# Substitutions in a nanobody against a bacterial group 1 truncated hemoglobin

The target is a bacterial group 1 truncated hemoglobin: MSKLFEKIGGRDAVNAAVDVFYNRVLADTRIKHFFEGIDMAAQRRKQIMFLTYAFGGPNTYDGKGMREAHEALVAQGLSDEHFDAVVENLGATLQELGVADELIQEAAAIAESTRLDVLLK

The starting binder is a nanobody, numbered sequentially along its chain: QLQLVESGGGLVQAGGSLRLSCTASGSSSLMGWFRQGPGKEREFVAYIIVGGGSTYYADSVKGRFTISRDNAKNTLYLQMNSLKSEDTAVYYCAAFLFRRFRLSYVWGKGTRVTVSS

Folding the sequences together gives this model.
């Protein structure tokens, strides 16, 4: 468990962020179609997992699982600009919640570290 | 402006070892190494998350390469062991920047590694 997870507010921070983050990505015309789905509960669960990891949480990184989960999206055109938009929305979410800039930068770095698996590169 | 300067490249026999260094003029939360072989696109080698020390490696280098950082010297290292001819490339140090929620990378000029058989 990283010090970032504790400093950013742990599970409570994830719970506070998930709906703010999801609402932001659904309002972002660059990427909303990748997050729209019939099963909204499953999408919300995926966002909780992402935010937990980006906040330095205790979950184990599964690169093969990450690649498999994004194969269909990449086939639909998921690319670098969409990944960038997601990280922008993460940063904006954390700023809205009052997270210090240093911690936002750490969370963005963790999210960035997943880029190659997410985009199948 | 953040600037990165790589060093340590050279000619080495297959099976040999080499240590690359990258000195940074500033800080970043994520630093790494990429490489570009002749006629190929630049590809990921390794990342280190500076705050926690977590590391990530391309499958092709796992178990052979080790990324590390000396925070006091603001220097990033890549220890390359069991080198293969396919490791021949120009190696680039990279630093991730996230300013006003915009992602970018700063790149060094590169250091050449040639692995002879």
């Amino acid at each position: 468990m990283s010090k970032l997870f504790e400093k950013i507010g742990g599970r409570d921070a994830v719970n506070a962020a998930v709906d703010v983050f999801y609402n932001r990505v659904l309002a972002d015309t660059r990427i909303k179609h990748f997050f729209e789905g019939i099963d909204m509960a499953a999408q919300r669960r995926k966002q909780i997992m992402f935010l937990t990891y980006a906040f330095g949480g205790p979950n184990t990184y599964d690169g093969k699982g990450m690649r498999e989960a994004h194969e269909a999206l990449v086939a639909q055109g998921l690319s670098d600009e969409h990944f960038d938009a997601v990280v922008e929305n993460l940063g904006a979410t954390l700023q809205e919640l009052g997270v210090a800039d240093e911690l936002i930068q750490e969370a963005a770095a963790i999210a960035e570290s997943t880029r190659l698996d997410v985009l199948l590169k | 402006q953040l600037q990165l300067v790589e060093s340590g490249g050279g000619l080495v026999q297959a099976g040999g070892s080499l240590r690359l260094s990258c000195t940074a003029s500033g800080s970043s939360s994520l630093m790494g190494w990429f490489r570009q072989g002749p006629g190929k696109e630049r590809e990921f080698v390794a990342y280190i998350i500076v705050g926690g020390g977590s590391t990530y490696y391309a499958d092709s280098v796992k178990g052979r390469f080790t990324i590390s950082r000396d925070n006091a010297k603001n220097t990033l290292y890549l220890q390359m062991n069991s080198l293969k001819s396919e490791d021949t490339a120009v190696y680039y140090c990279a630093a991730f920047l996230f300013r006003r929620f915009r992602l970018s990378y700063v790149w060094g000029k590169g250091t050449r590694v040639t692995v002879s058989s």

All structures and binding effects here are predictions from computer-built interfaces, and none is measured.

## Y105R

With the starting design as the reference, what does Y105R do to binding? It impairs predicted binding. The binder's Tyr105 packs against the target's Glu112 and forms a hydrogen bond to it. Arginine could in principle pair with that glutamate, but the mutant cannot be placed reliably on the target, suggesting that an opposite charge does not replace the ring and hydroxyl.

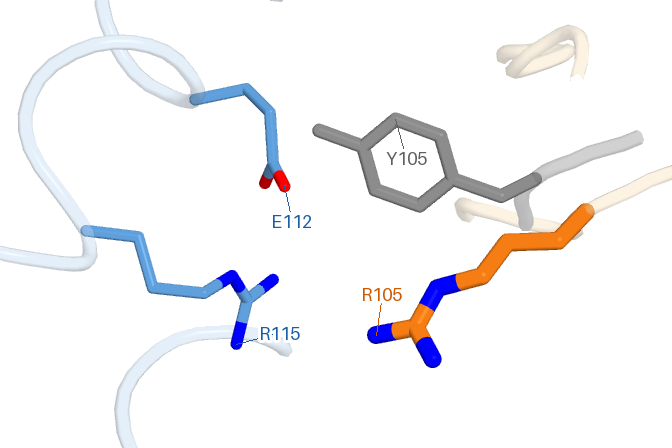
Y105R near the target's Glu112 and Arg115, with the old side chain gray, the new one orange and target residues blue. Here and below, any dashes link polar atoms that lie close in one sampled model; the text goes by what most predictions agree on, which may be fewer bonds.

## Y105D

Would Y105D count as an affinity-maturing change? No, it sharply erodes predicted affinity, and no dependable pose emerges. Aspartate lacks the tyrosine's reach and would bring a negative charge toward the target's Glu112, so repulsion may add to the lost packing.

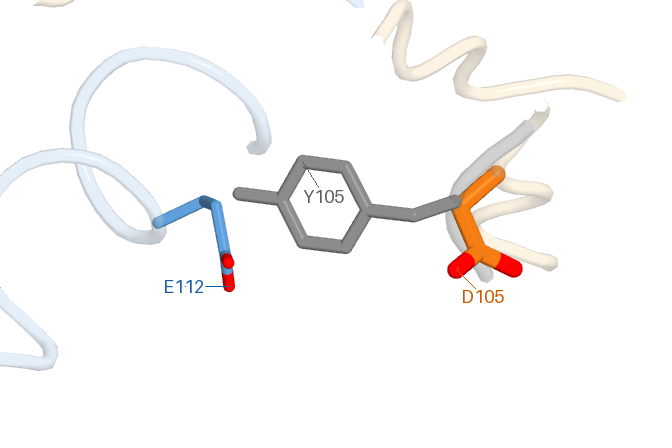
Y105D laid onto the reference pose, beside the target's Glu112.

## Y56A+F98V

Does the Y56A+F98V mutant represent an improvement in binding? No, it is a predicted regression. The binder's Tyr56 hydrogen-bonds to the target's Tyr53 and rests against Tyr61 and Ser113, while the binder's Phe98 covers the target's Val87, Gly91, Ile104 and Ala108. Shrinking both rings leaves the pose uncertain. Lost packing is a likely cause, though neither substitution can be blamed alone.

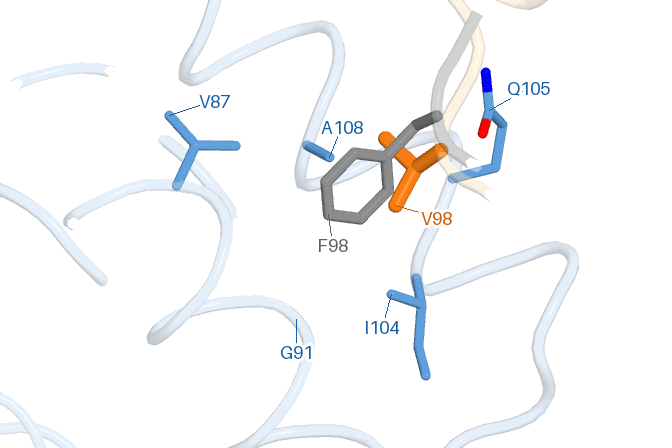
F98V among the target's Val87, Gly91, Ile104, Gln105 and Ala108.

## S29L

Does S29L leave the target bound more firmly than the reference does? No, less firmly, by prediction. The binder's Ser29 only grazes the target's Gln105, Glu106 and Ala109. Leucine offers more nonpolar surface, yet the mutant has no trustworthy pose, and the contacts do not explain the loss.

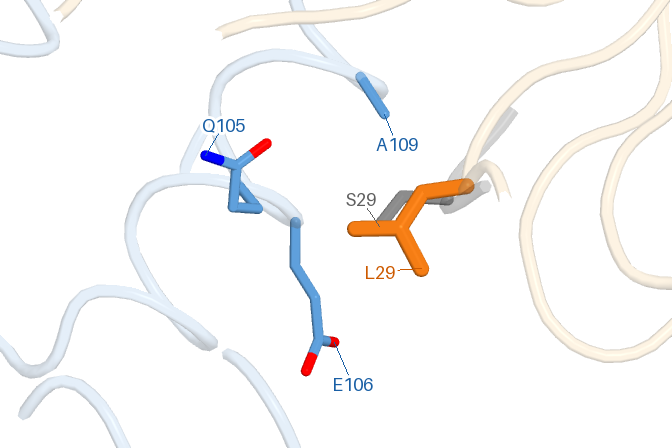
S29L beside the target's Gln105, Glu106 and Ala109.

## F101S+L103W

How does F101S+L103W affect binding? It severely impairs modelled binding. In the reference, the binder's Phe101 lies along the target's helical Glu88, Gly91, Ala92 and Gln95, and the binder's Leu103 meets the target's Asp84 and Val87. The mutant's placement is unresolved. Serine removes a broad contact surface and tryptophan may crowd its neighbors, so either could contribute.

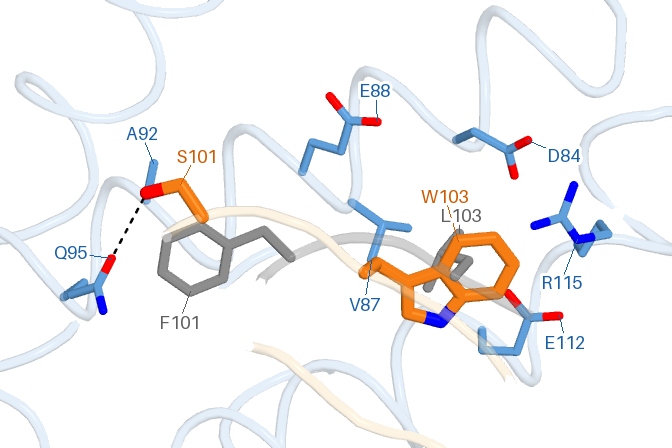
F101S+L103W with target residues including Asp84, Val87, Glu88, Ala92 and Gln95.

## F96Y

Would F96Y mature affinity? No, computed affinity falls steeply. The binder's Phe96 sits against the target's Ala108, Ala109 and Glu112, and one added hydroxyl is enough to leave no convincing pose. Small alanines let a ring lie close to a helix, probably with little room to bury an extra polar group.

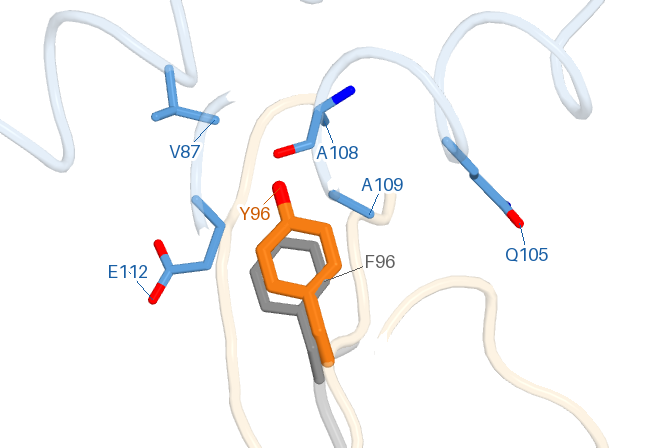
F96Y near the target's Val87, Gln105, Ala108, Ala109 and Glu112.

## L103F

Is the L103F mutant an improvement in binding? No, it is a large predicted regression. The binder's Leu103 packs against the target's Asp84 and Val87, whereas the phenylalanine mutant finds no clear placement. A rigid, bulky ring may fit poorly here, which would also agree with the earlier mutant containing Trp103.

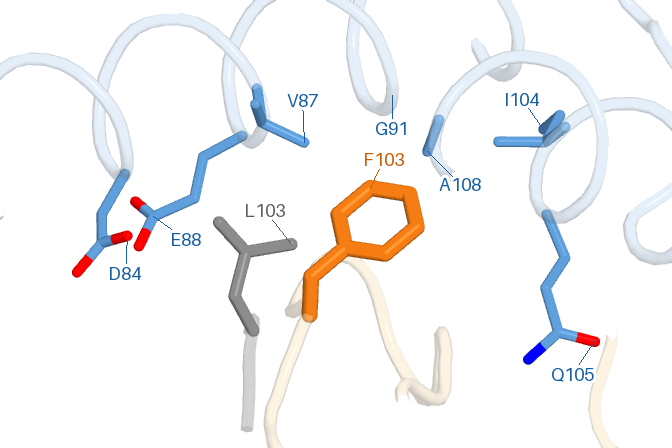
L103F with surrounding target residues, including Asp84, Val87 and Glu88.

## L30M+F96R

Might L30M+F96R hold the target more firmly than the reference does? No, it is expected to hold far less firmly. The binder's Leu30 and Phe96 both touch the target's Glu112, and the mutant yields no reliable pose. Arginine would put a charge where the ring covers the target's Ala108 and Ala109, a plausible cost, although methionine's share is unknown.

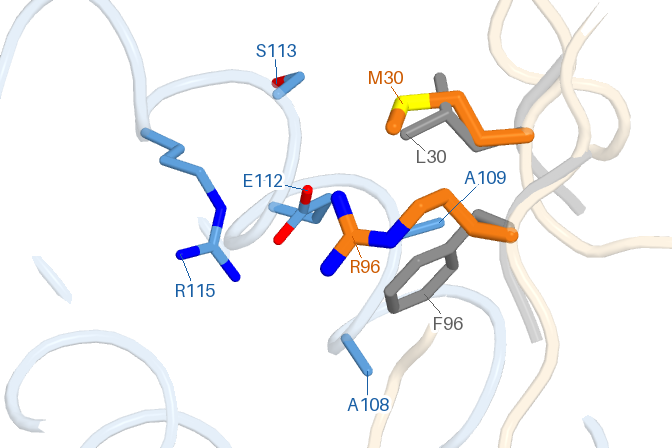
L30M+F96R laid onto the reference pose, near the target's Ala108, Ala109, Glu112, Ser113 and Arg115.

## I49L

What does I49L do to binding? It enhances predicted binding. The binder's Ile49 just brushes the target's Ile110 and Ser113, while Leu49 packs against both and adds Ala109. The two side chains are the same size, but leucine branches farther from the backbone, which seems to put its bulk within reach of the helix. This mutant becomes the reference.

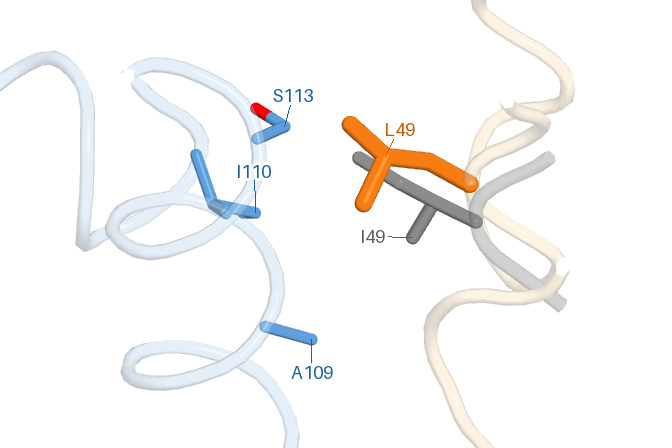
I49L facing the target's Ala109, Ile110 and Ser113.

## L49W+F96Y

Would L49W+F96Y be considered affinity-maturing? No, it greatly erodes modelled affinity, and the pose becomes doubtful. Tryptophan may be too large for the place the binder's Leu49 fills against the target's Ala109, Ile110 and Ser113. However, F96Y is very costly by itself, so this pair says little about tryptophan.

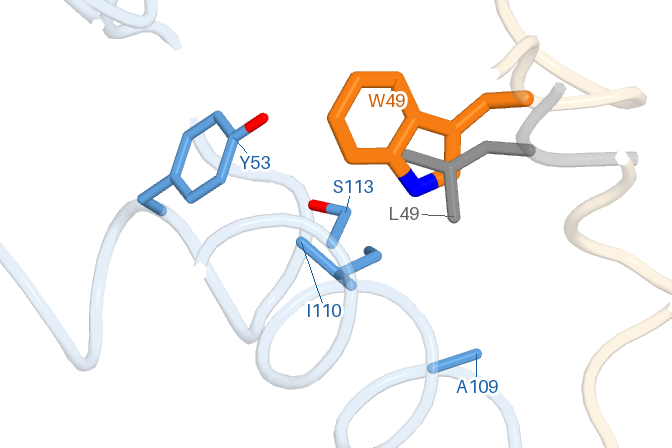
L49W near the target's Tyr53, Ala109, Ile110 and Ser113.

## L103Q

Does the L103Q mutant represent an improvement in binding? Yes, a predicted improvement. The binder's Leu103 packs against the target's Asp84 and Val87, while Gln103 makes only light contact with Asp84 and Arg115. The binder's Phe101 also regains packing on the target's Glu88, as seen in the starting design. A polar amide may suit these charged neighbors better than leucine does, even with less direct contact. L103Q joins I49L in the reference.

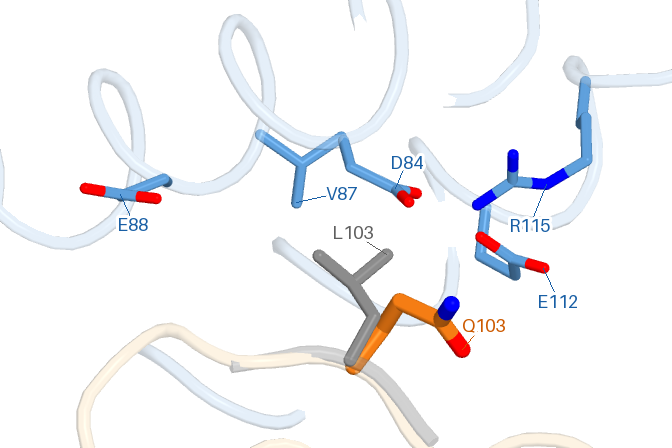
L103Q among the target's Asp84, Val87, Glu88, Glu112 and Arg115.

## L30F

Is the target bound more firmly with L30F than with the reference? No, the prediction is much weaker binding. The binder's Leu30 now contacts the target's Glu112 and Ser113, and Phe30 keeps only Glu112. Elsewhere, the binder's Tyr47 gains a hydrogen bond to the backbone of the target's Ser113, and the binder's Gln103 gains packing on the target's Asp84 and Val87. These contacts do not account for so large a loss.

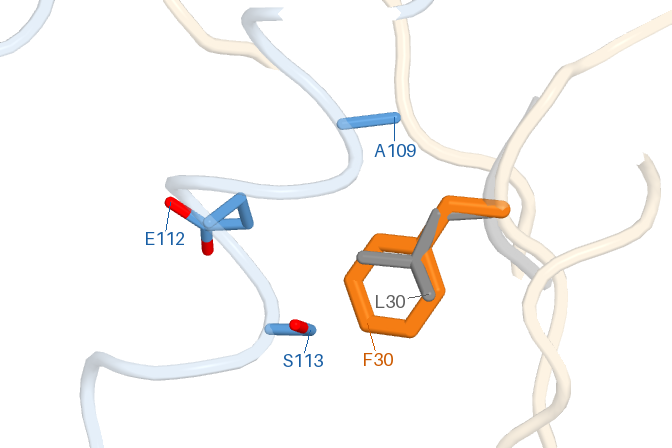
L30F beside the target's Ala109, Glu112 and Ser113.

## S29R+F101V

What happens to binding with S29R+F101V? Computed binding is badly impaired. In the reference, the binder's Ser29 rests on the target's Glu106, and the binder's Phe101 spans the target's Glu88, Gly91, Ala92, Gln95 and Ile104. The mutant cannot be positioned with confidence. Valine probably cannot cover the ring's footprint, but its effect is not separated from arginine's.

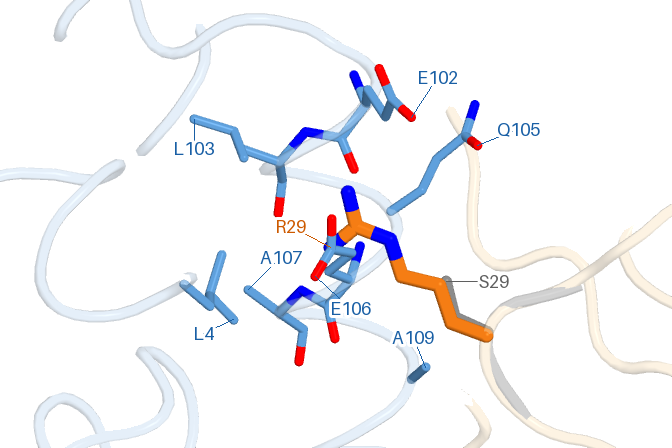
S29R laid onto the reference pose, near target residues including Glu102, Gln105, Glu106 and Ala109.

## F96L

Is F96L an affinity-maturing change? No, it strongly erodes predicted affinity. The binder's Leu96 keeps contact with the target's Ala109 and Glu112 but loses Ala108. The binder's Phe98 trades the target's Gly91 and Ile104 for Gln105, and the binder's Leu30 loses the target's Ser113. The binder's Arg102 gains a salt bridge to the target's Glu88 but also nears the target's like-charged Arg30. Such widespread changes suggest that the Phe96 ring helps seat its neighbors.

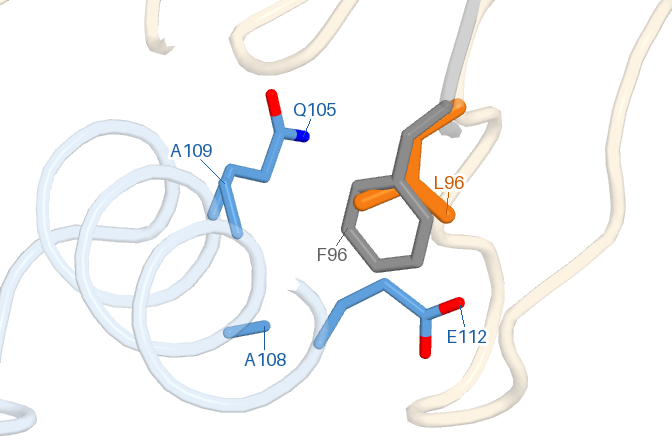
F96L against the target's Gln105, Ala108, Ala109 and Glu112.

## L30V+F101Y

Does L30V+F101Y improve binding? No, it is a major predicted regression, with no well-defined pose. Valine shortens the binder side chain that reaches the target's Glu112 and Ser113, while tyrosine adds a hydroxyl to the ring lying over the target's Gly91 and Ala92. Either could disturb a close fit.

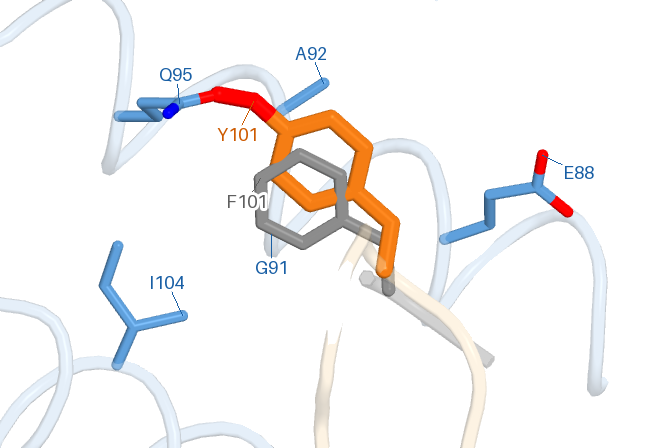
F101Y alongside the target's Glu88, Gly91, Ala92, Gln95 and Ile104.

## S29M

Would S29M leave the target more firmly bound than the reference does? No, less firmly, as modelled. The binder's Met29 contacts the target's Glu106 just as serine does, so its length earns no new partner. The binder's Gln103 gains packing and a hydrogen bond with the target's Asp84, which leaves the decline unexplained.

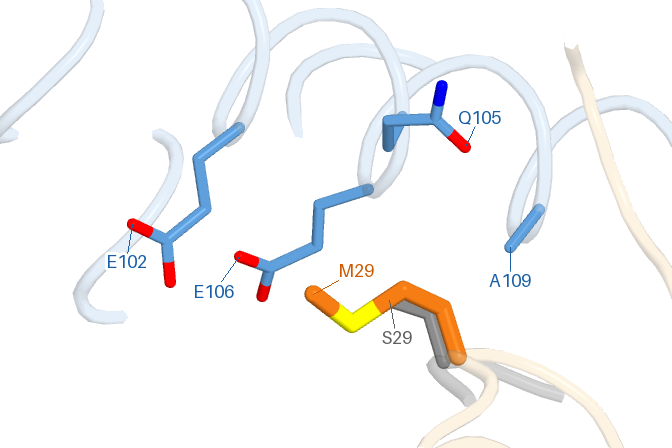
S29M near the target's Glu102, Gln105, Glu106 and Ala109.

## S29Y+G52D

What does S29Y+G52D do to binding? It enhances predicted binding. The binder's Tyr29 packs against the target's Gln105 as well as Glu106, extending serine's contact. The binder's Asp52 lightly touches Asn59 in a target loop, where glycine has no steady partner. The binder's Gln103 also packs against the target's Asp84 and hydrogen-bonds to both its side chain and its backbone. The added contacts plausibly help, but neither substitution can take sole credit. Both enter the reference.

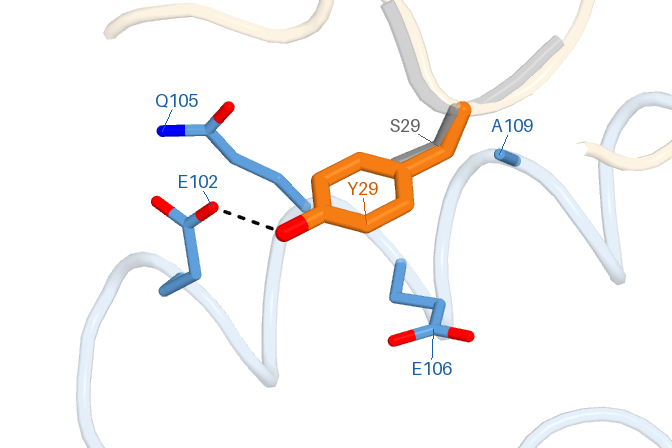
S29Y near the target's Glu102, Gln105, Glu106 and Ala109.

## Y56L

Would Y56L mature affinity? No, predicted affinity stays about flat. The binder's Tyr56 hydrogen-bonds to the target's Tyr53 and packs against Tyr61 and Ser113, whereas Leu56 merely skims Ser113. The binder's Tyr47 also loses the target's Ser113, and the binder's Gln103 loses its bond to the backbone of the target's Asp84. The contacts do not show why these losses cost so little. The reference keeps Tyr56.

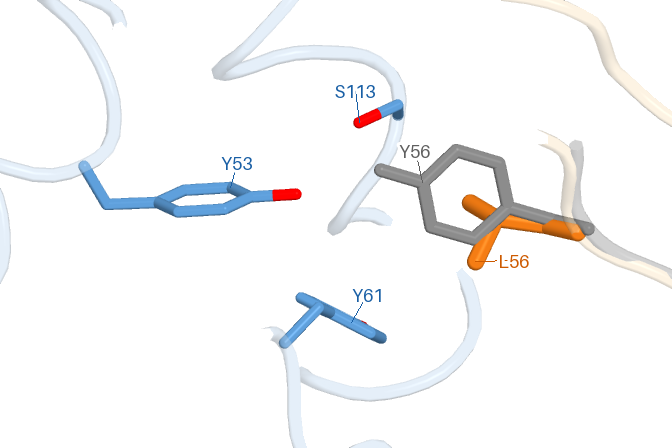
Y56L beside the target's Tyr53, Tyr61 and Ser113.

## What the predictions favor

The best design carries S29Y+I49L+G52D+L103Q. Its interface is modelled with confidence, and it is predicted to bind far better than the starting design.

Its sequence is: QLQLVESGGGLVQAGGSLRLSCTASGSSYLMGWFRQGPGKEREFVAYILVGDGSTYYADSVKGRFTISRDNAKNTLYLQMNSLKSEDTAVYYCAAFLFRRFRQSYVWGKGTRVTVSS

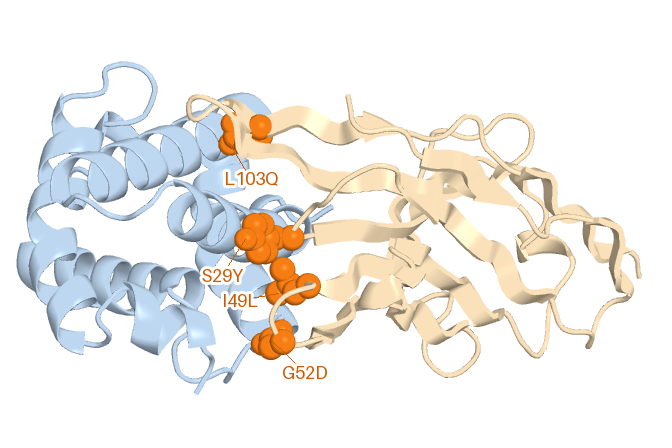
The whole final complex, with the target pale blue, the binder pale orange and side chains that differ from the start as orange spheres.

The predictions favor a binder that lays phenylalanine rings over small residues on the target's helices: Phe96 on Ala108 and Ala109, Phe98 on Gly91 and Ala108, and Phe101 on Gly91 and Ala92. The evidence is clearest at binder position 96, where both tyrosine and leucine are very costly. Positions 98 and 101 change only in paired substitutions, so their importance is less certain.

Around these rings, the predictions favor leucine at binder positions 30 and 49, against the target helix from Ala109 to Ser113, and tyrosine at 105, which both packs against and hydrogen-bonds to the target's Glu112. Binder position 103 does best with a polar glutamine facing the target's Asp84. The binder's Tyr29 and Asp52 are favored as a pair, while position 56 accepts tyrosine or leucine. The binder's Phe44 and Tyr47 touch the target's Leu116 and Ser113, respectively, but are untested.

The predictions argue against phenylalanine at binder positions 30 and 103, either charge at 105, and leucine or methionine at 29. Overall, they favor matching each side chain's shape and polarity to its patch of the target over simply adding bulk or contacts.